The starting design was a helical minibinder of 74 residues that lay against a bacterial response regulator, mainly through its third and fourth helices. All structures and binding effects described here were computed, so they are plausible guesses rather than measurements.

Target: MKTSLRALLVEDSEDDAMLVVRQLRDSGYTVTWERVETAGTMRAALDRRTWDIVICDYQLPSFDGLAALRLLHEAGLDLPVIIVSGTIGEDIAVGAMKAGAHDYLMKGQLARLAPAVERELREAASRRERRLVG

Starting binder: MDEELEELIEELEELIEELPEEKRQYESLQHFYRYFRRQHRRGGRGMRRIRRILRDFLEWARRKFPRYLRRFRQ

Predicted starting complex, target first:
Amino acid sequence: MKTSLRALLVEDSEDDAMLVVRQLRDSGYTVTWERVETAGTMRAALDRRTWDIVICDYQLPSFDGLAALRLLHEAGLDLPVIIVSGTIGEDIAVGAMKAGAHDYLMKGQLARLAPAVERELREAASRRERRLVG
Amino acid sequence: MDEELEELIEELEELIEELPEEKRQYESLQHFYRYFRRQHRRGGRGMRRIRRILRDFLEWARRKFPRYLRRFRQ
Repeated sequence: MKTSLRALLVEDSEDDAMLVVRQLRDSGYTVTWERVETAGTMRAALDRRTWDIVICDYQLPSFDGLAALRLLHEAGLDLPVIIVSGTIGEDIAVGAMKAGAHDYLMKGQLARLAPAVERELREAASRRERRLVG
Repeated sequence: MDEELEELIEELEELIEELPEEKRQYESLQHFYRYFRRQHRRGGRGMRRIRRILRDFLEWARRKFPRYLRRFRQ
């Protein structure tokens, strides 16, 4: 039995997006996904459906992970966000984490993506449960 | 040798040691711990920037894992 996952990918490279999707599928997820690379397309994707997680490449020229985090905050969404990056400096990565990202991975370590996703989905479910009970 | 950076790295080590084993395996904790250890061994210019990054990372980690880090909450 495969676990269903709705993943919004903030990424300008179709190849890199497919690497992320493949990694999640190889780990047992049935992945529904959409790739966005602009604020406008991200807003539209968020309006069209609910998502379980955002996986965000921070290296991009026109719409970076910090902007994606701000957009989620402005929309009032408490979605898990994992930054996946190939080439950014550690100061930029920590800045994104302070701004709301829930975890960070190097693109060379995508084998660790599915465990990271599983952890953040569990934490998000725990946050929702605490809100419902309390 | 940058003594302030060494002290901050020790704070990060203590934070990681206080976490349950499951939480110690967060890739971000492992990645940044290795990064800061490497920068400390190198030394040289930019240590003020490296200290700033480590302080910011510690702030994030404490917010990420608050219930496991009781001595840092007081």

The binder's Phe32, Phe57 and Trp60 gathered on a hydrophobic patch around target Val94 and Met97. Nearby, binder Ser28 hydrogen-bonded to Asp103 on a target strand, while salt bridges reached the target's Lys98, Arg112 and Glu120. Each design was made from the best so far, the parent sequence, and compared with it.

The first replacement, Pro66Arg, changed a fourth-helix residue with no steady target contact. The predicted effect was strongly negative, and the binder could no longer be placed reliably. The contacts did not explain why.

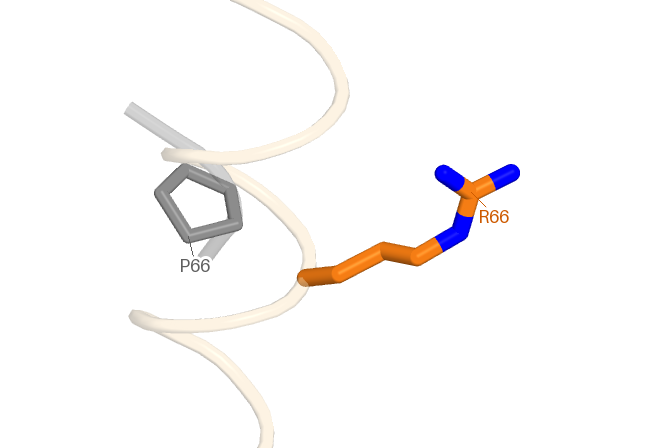
Pro66Arg laid onto the parent's pose, old side chain gray and new orange, with no target residues (blue in other close-ups) near enough to draw. Only one of the repeated predictions is pictured each time, with dashes for its possible hydrogen bonds; a bond that most other predictions lack is treated as absent in the text.

Glu27Pro, Ser28Ala and Asp56Gly came together. Glu27 had touched target Leu105 and paired with Arg112, Ser28 had bonded to Asp103, and Asp56 had paired with Lys98. The modelled interaction got stronger, and this became the parent sequence. Pro27 rested on target Asp103, Leu105 and Arg112, the backbone of Ala28 bonded to Asp103 and the Tyr104 backbone, and binder Gln30 gained a bond to Arg112. Proline suits the start of a helix and may have positioned it against the strand, though no replacement was tested alone.

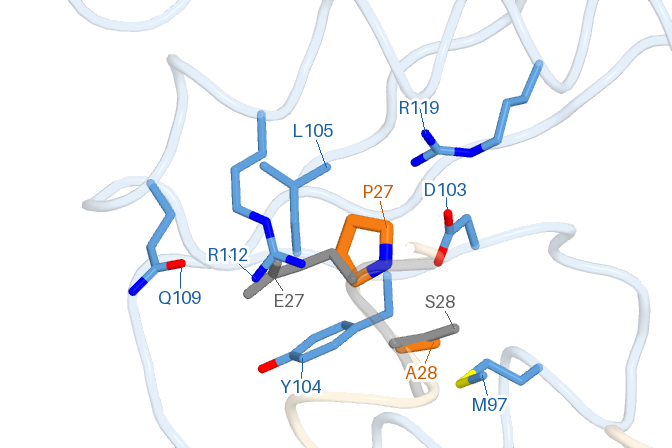
Glu27Pro and Ser28Ala beside target Asp103, Tyr104, Leu105 and Arg112.

Glu22Ala and Arg63Gln replaced residues that only brushed the target, the former at Arg119 and Arg122, the latter at Lys98. The pair was predicted to be very harmful, leaving no dependable arrangement. Perhaps losing an acid near two arginines mattered despite the light contact.

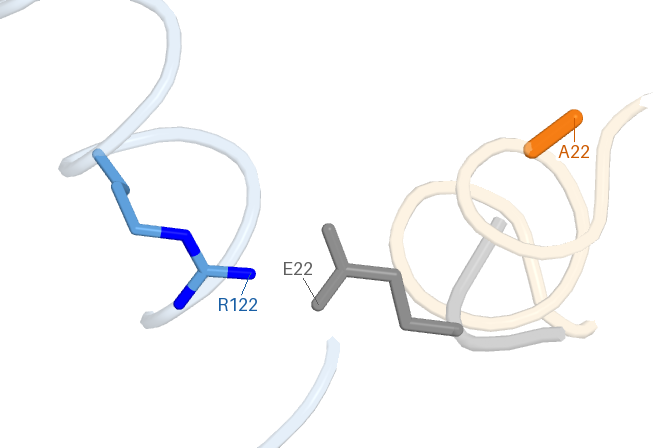
Glu22Ala laid onto the parent's pose near target Arg122.

Tyr26Lys and Tyr35His removed two tyrosines. Tyr26 had lain against target Asp103 and Arg119 and bonded to Glu120, while Tyr35 had covered target Glu90. The modelled interaction became much weaker and its geometry uncertain. Lysine may have been unwelcome beside Arg119, or histidine a poor substitute over Glu90.

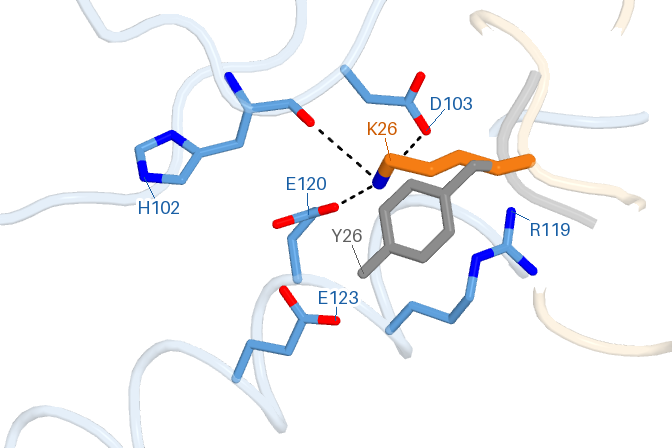
Tyr26Lys among target Asp103, Arg119 and Glu120.

Gln30Leu and Lys64Leu changed two polar anchors: Gln30 bonded to target Arg112, and Lys64 to the target's His102 backbone and Glu120. The predicted effect was strongly negative. Leu30 merely grazed Arg112 and Leu64 held no steady contact, presumably because leucine could supply neither side-chain hydrogen bonds nor charge.

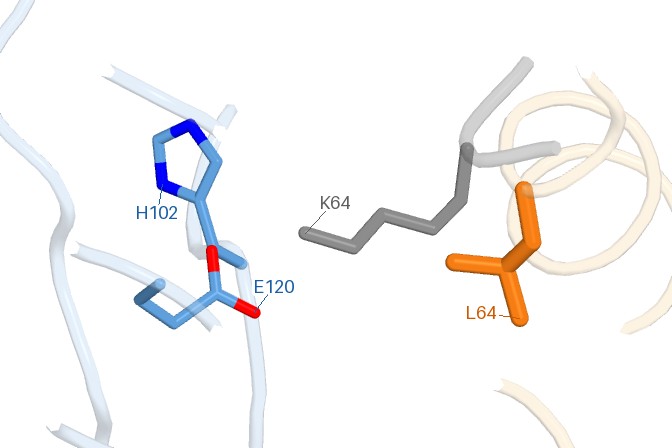
Lys64Leu near target His102 and Glu120.

Next came Phe32Val with Arg49Asn. Phe32 had nestled among target Glu90, Ala93, Val94, Met97 and Tyr104, and Arg49 had paired with target Asp91. This was predicted to be very harmful, and no convincing complex emerged. Valine was probably too short for the pocket, although losing the salt bridge could have contributed.

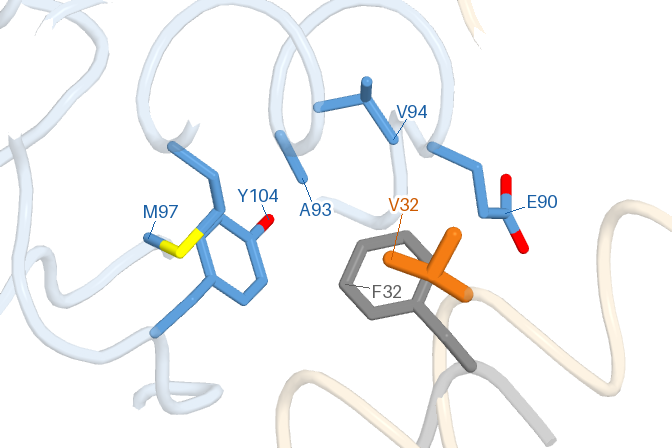
Phe32Val among target Glu90, Val94, Met97 and Tyr104.

Phe32Met probed the same pocket alongside Lys23Asn, which replaced a lysine paired with target Glu123 but close to Arg122. The modelled interaction got far weaker. Met32 kept only Glu90, Asn23 skimmed target Arg119, and binder Gln30 and Trp60 lost hydrogen bonds. A flexible chain apparently could not stand in for the flat ring.

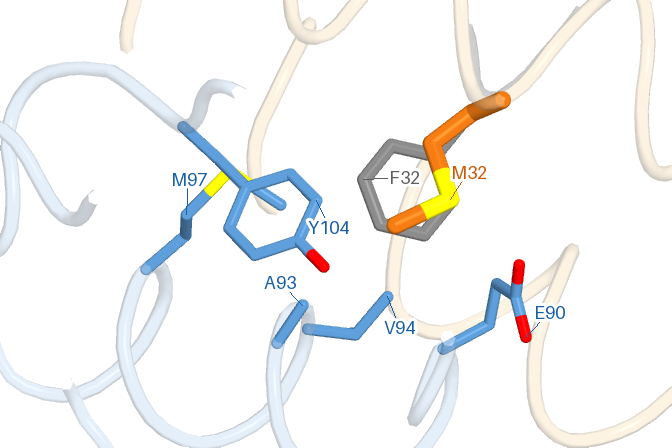
Phe32Met among target Glu90, Val94, Met97 and Tyr104.

Another design combined Lys23Arg, Pro27Ser and Phe57Leu, altering the partner of target Glu123, the proline on the target strand and a ring covering target Val94 and Met97. The predicted effect was sharply negative, with no trustworthy placement. Reduced packing at two sites was a plausible cause.

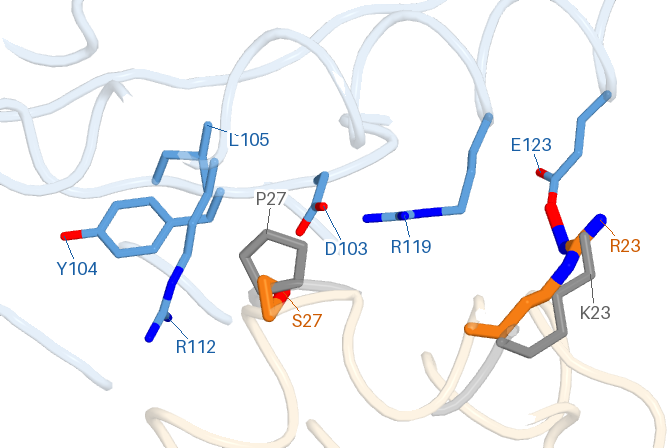
Pro27Ser and Lys23Arg with target Asp103, Leu105, Arg112 and Glu123.

Gln25Trp, Gly56Asp and Lys64His followed. Gln25 had lightly touched target Arg112 and Arg119, Gly56 had skirted Val94 and Lys98, and Lys64 had held His102 and Glu120. Together they were predicted to be very harmful, and the binder's position became uncertain. Histidine, shorter and mostly neutral, probably could not maintain lysine's salt bridge.

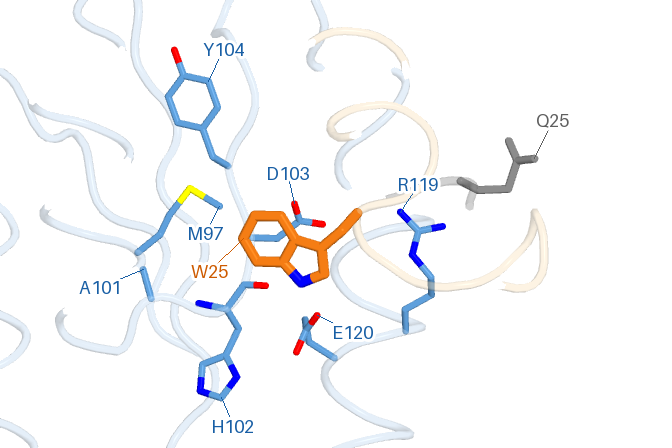
Gln25Trp laid onto the parent's pose, with target Asp103, Arg119 and Glu120.

Arg62Tyr was paired with Pro66Arg, both at positions without steady target contacts. The predicted effect was positive, and both entered the parent sequence. Neither new residue engaged the target, but binder Arg63 now bonded to the target's Met97 backbone and leaned on Lys98, suggesting an adjustment of the fourth helix. Since Pro66Arg alone had fared badly in the starting design, its effect seemed to depend on the surrounding sequence.

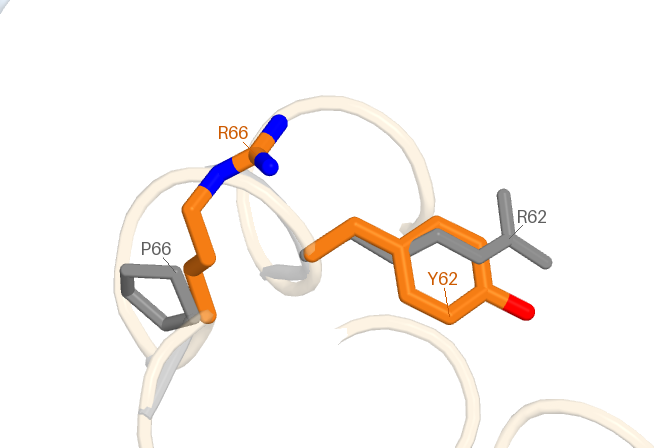
Arg62Tyr and Pro66Arg, with no target residue near enough to draw.

Ala28Lys and Lys64Arg changed the residues bonded to target Asp103 and to His102 and Glu120, respectively. The modelled interaction weakened greatly and lost any well-defined geometry. A long lysine may have crowded the strand, or arginine may have fitted poorly at 64 despite keeping the charge.

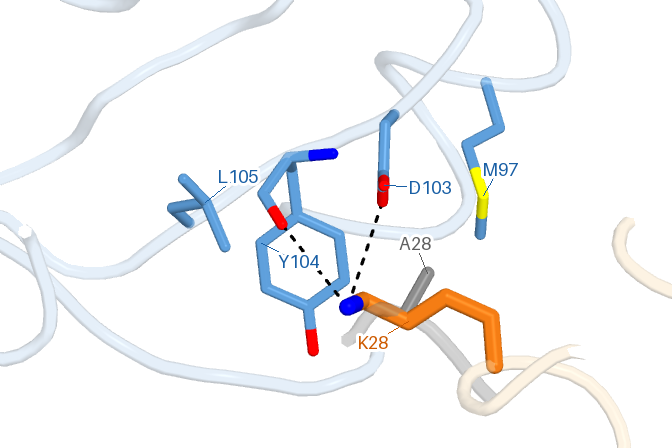
Ala28Lys beside target Met97, Asp103, Tyr104 and Leu105.

Tyr26Ala, alone, removed the loop ring that touched target Asp103, Arg119 and Glu120. It was predicted to be helpful and was kept. Ala26 made little contact, but binder Pro27 now also reached target Ala116. Trimming the ring possibly let the neighbouring helix settle more snugly, outweighing the lost contacts.

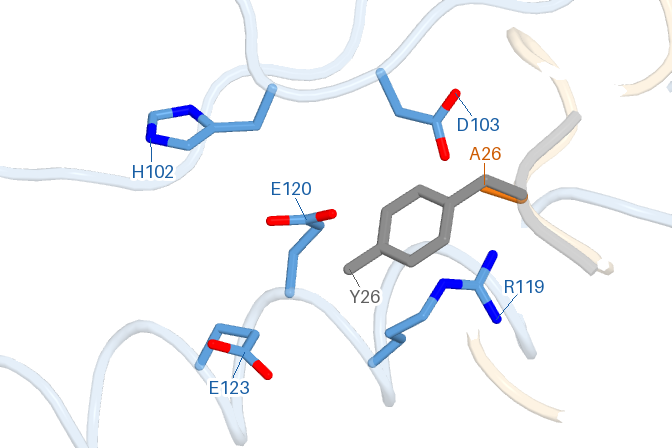
Tyr26Ala among target Asp103, Arg119 and Glu120.

Lys23Val and Ile53Thr replaced the lysine paired with target Glu123 and an isoleucine against target Glu90 and Asp91. The modelled interaction strengthened, giving a new parent sequence. Thr53 sat on target Asp91 and Val94. Val23 hardly touched target Arg119, but binder Glu22 gained a salt bridge and a backbone hydrogen bond there, while Gln30 lost its bond to target Arg112. Either less positive charge near the arginines or a more polar residue beside the acids could have helped.

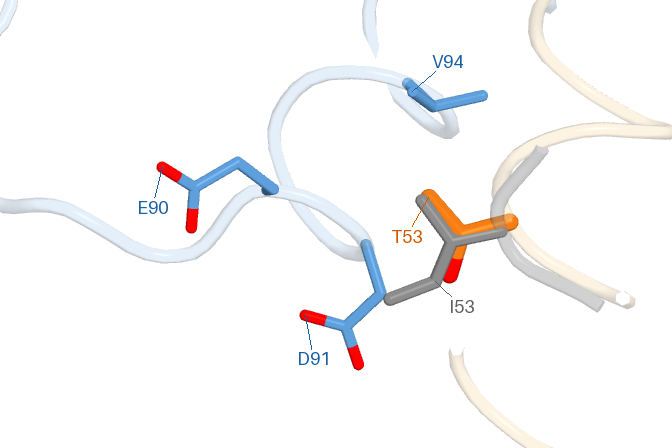
Ile53Thr beside target Glu90, Asp91 and Val94.

Phe32Leu changed only the ring lodged among target Ala93, Val94, Met97 and their neighbours. The predicted effect was strongly negative, with no reliable docking. Hydrophobicity alone seemed insufficient, and as with valine and methionine, the ring's size and shape were probably missed.

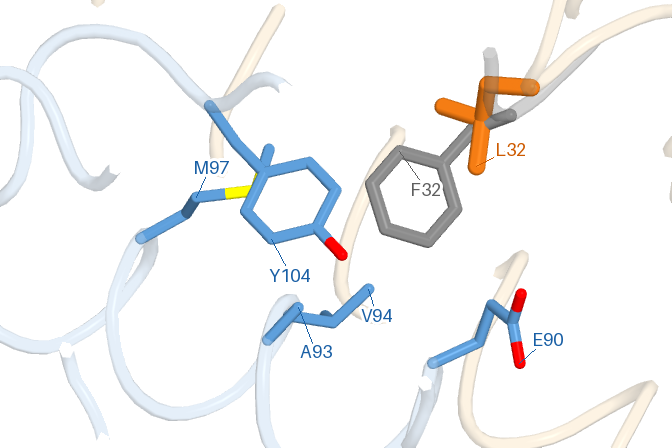
Phe32Leu laid onto the parent's pose among target Ala93, Val94, Met97 and Tyr104.

Gln25Leu, Ala26Arg and Ala28Ser were then combined. The first two positions had only glancing contacts, whereas the Ala28 backbone bonded to target Asp103 and Tyr104. The design was predicted to be very harmful to binding. Arg26 paired with target Glu120 and Glu123 but pressed against the like-charged Arg119, binder Glu22 lost its bonds to target Arg119 and Arg122, and Ser28 bonded only to Asp103. The new salt bridges apparently did not repay those losses.

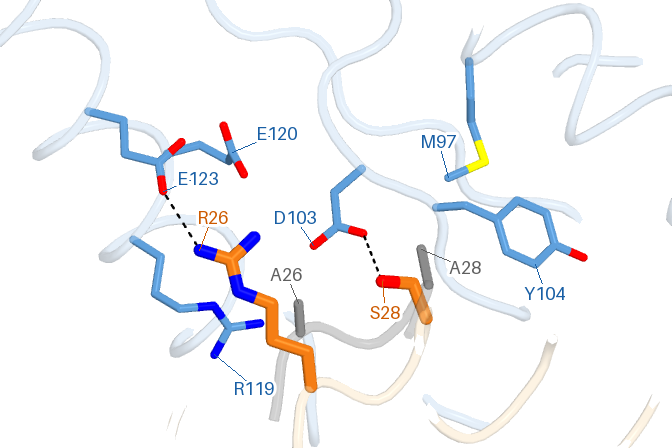
Ala26Arg and Ala28Ser with target Asp103, Tyr104, Arg119, Glu120 and Glu123.

Lys64Met and Tyr68Asp replaced the partners of target Glu120 and Glu123, respectively. The modelled interaction got much weaker, and no clear binding mode remained. Removing a positive charge and adding a negative one likely suited this acidic patch poorly.

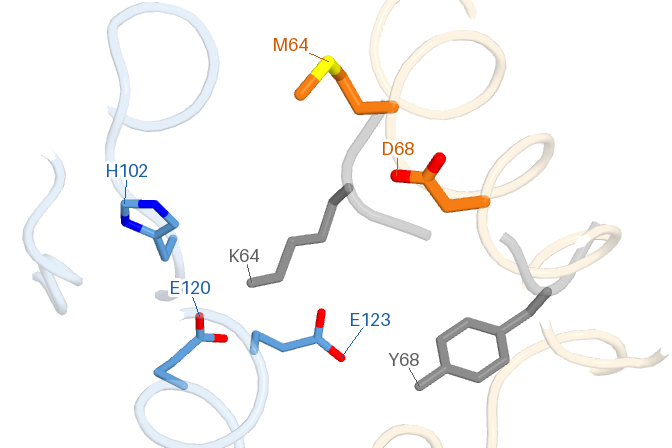
Lys64Met and Tyr68Asp laid onto the parent's pose near target His102, Glu120 and Glu123.

Lys64Ile changed just the lysine paired with target Glu120. It was predicted to be very harmful, leaving the binder without a dependable position. Given the other replacements here, arginine included, lysine's charge and shape may both have mattered.

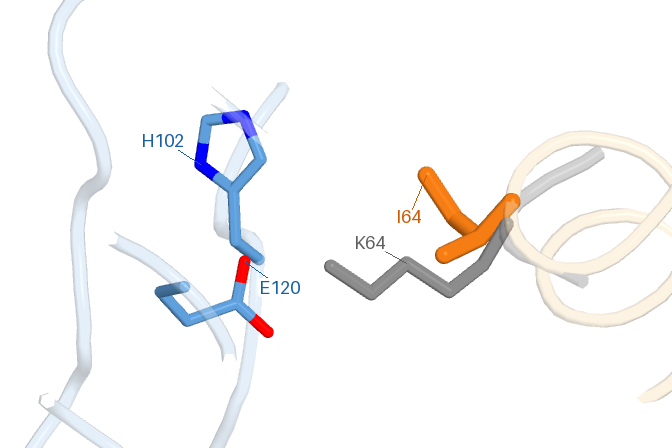
Lys64Ile laid onto the parent's pose near target His102 and Glu120.

Glu22Asp shortened the acid bridging target Arg119 and Arg122. It was predicted to be harmless but no improvement, so the parent sequence stayed. Asp22 kept the Arg122 salt bridge and backbone bond to Arg119, and a new backbone bond from binder Gln25 to Arg119 perhaps offset the lost bridge.

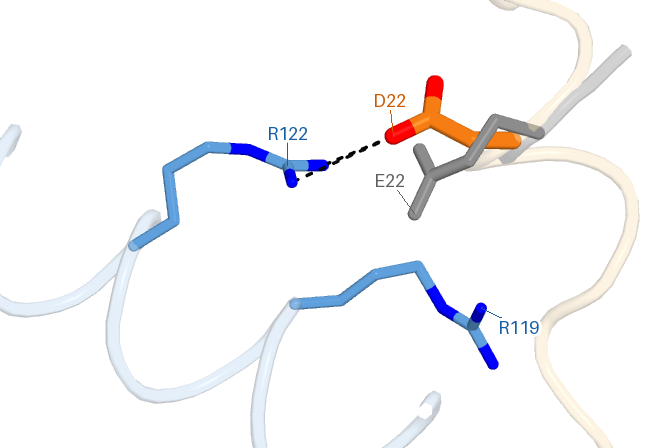
Glu22Asp beside target Arg119 and Arg122.

The best design overall carried Lys23Val, Tyr26Ala, Glu27Pro, Ser28Ala, Ile53Thr, Asp56Gly, Arg62Tyr and Pro66Arg. Its interface was confidently modelled, and its predicted interaction was far stronger than at the start.

Final binder: MDEELEELIEELEELIEELPEEVRQAPALQHFYRYFRRQHRRGGRGMRRIRRTLRGFLEWAYRKFRRYLRRFRQ

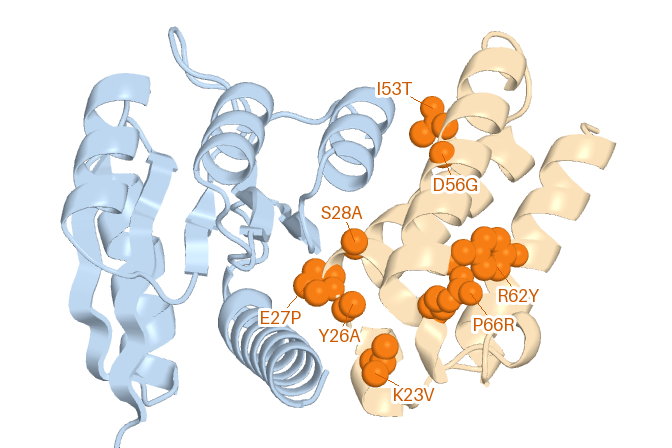
The final complex, target pale blue and binder pale orange, with changed side chains as orange spheres.

The predictions favored an aromatic centre of binder Phe32, Phe57 and Trp60 over target Val94 and Met97, with the clearest evidence for Phe32. They favored compact residues at binder positions 26 to 28, with backbone bonds to target Asp103 and Tyr104. Around this centre, they favored Lys64 opposite target Glu120 and an acid at binder position 22 facing target Arg119 and Arg122. Designs fared poorly when they made position 32 aliphatic, gave up Lys64, or put long positive side chains at 26 or 28, even where new salt bridges formed.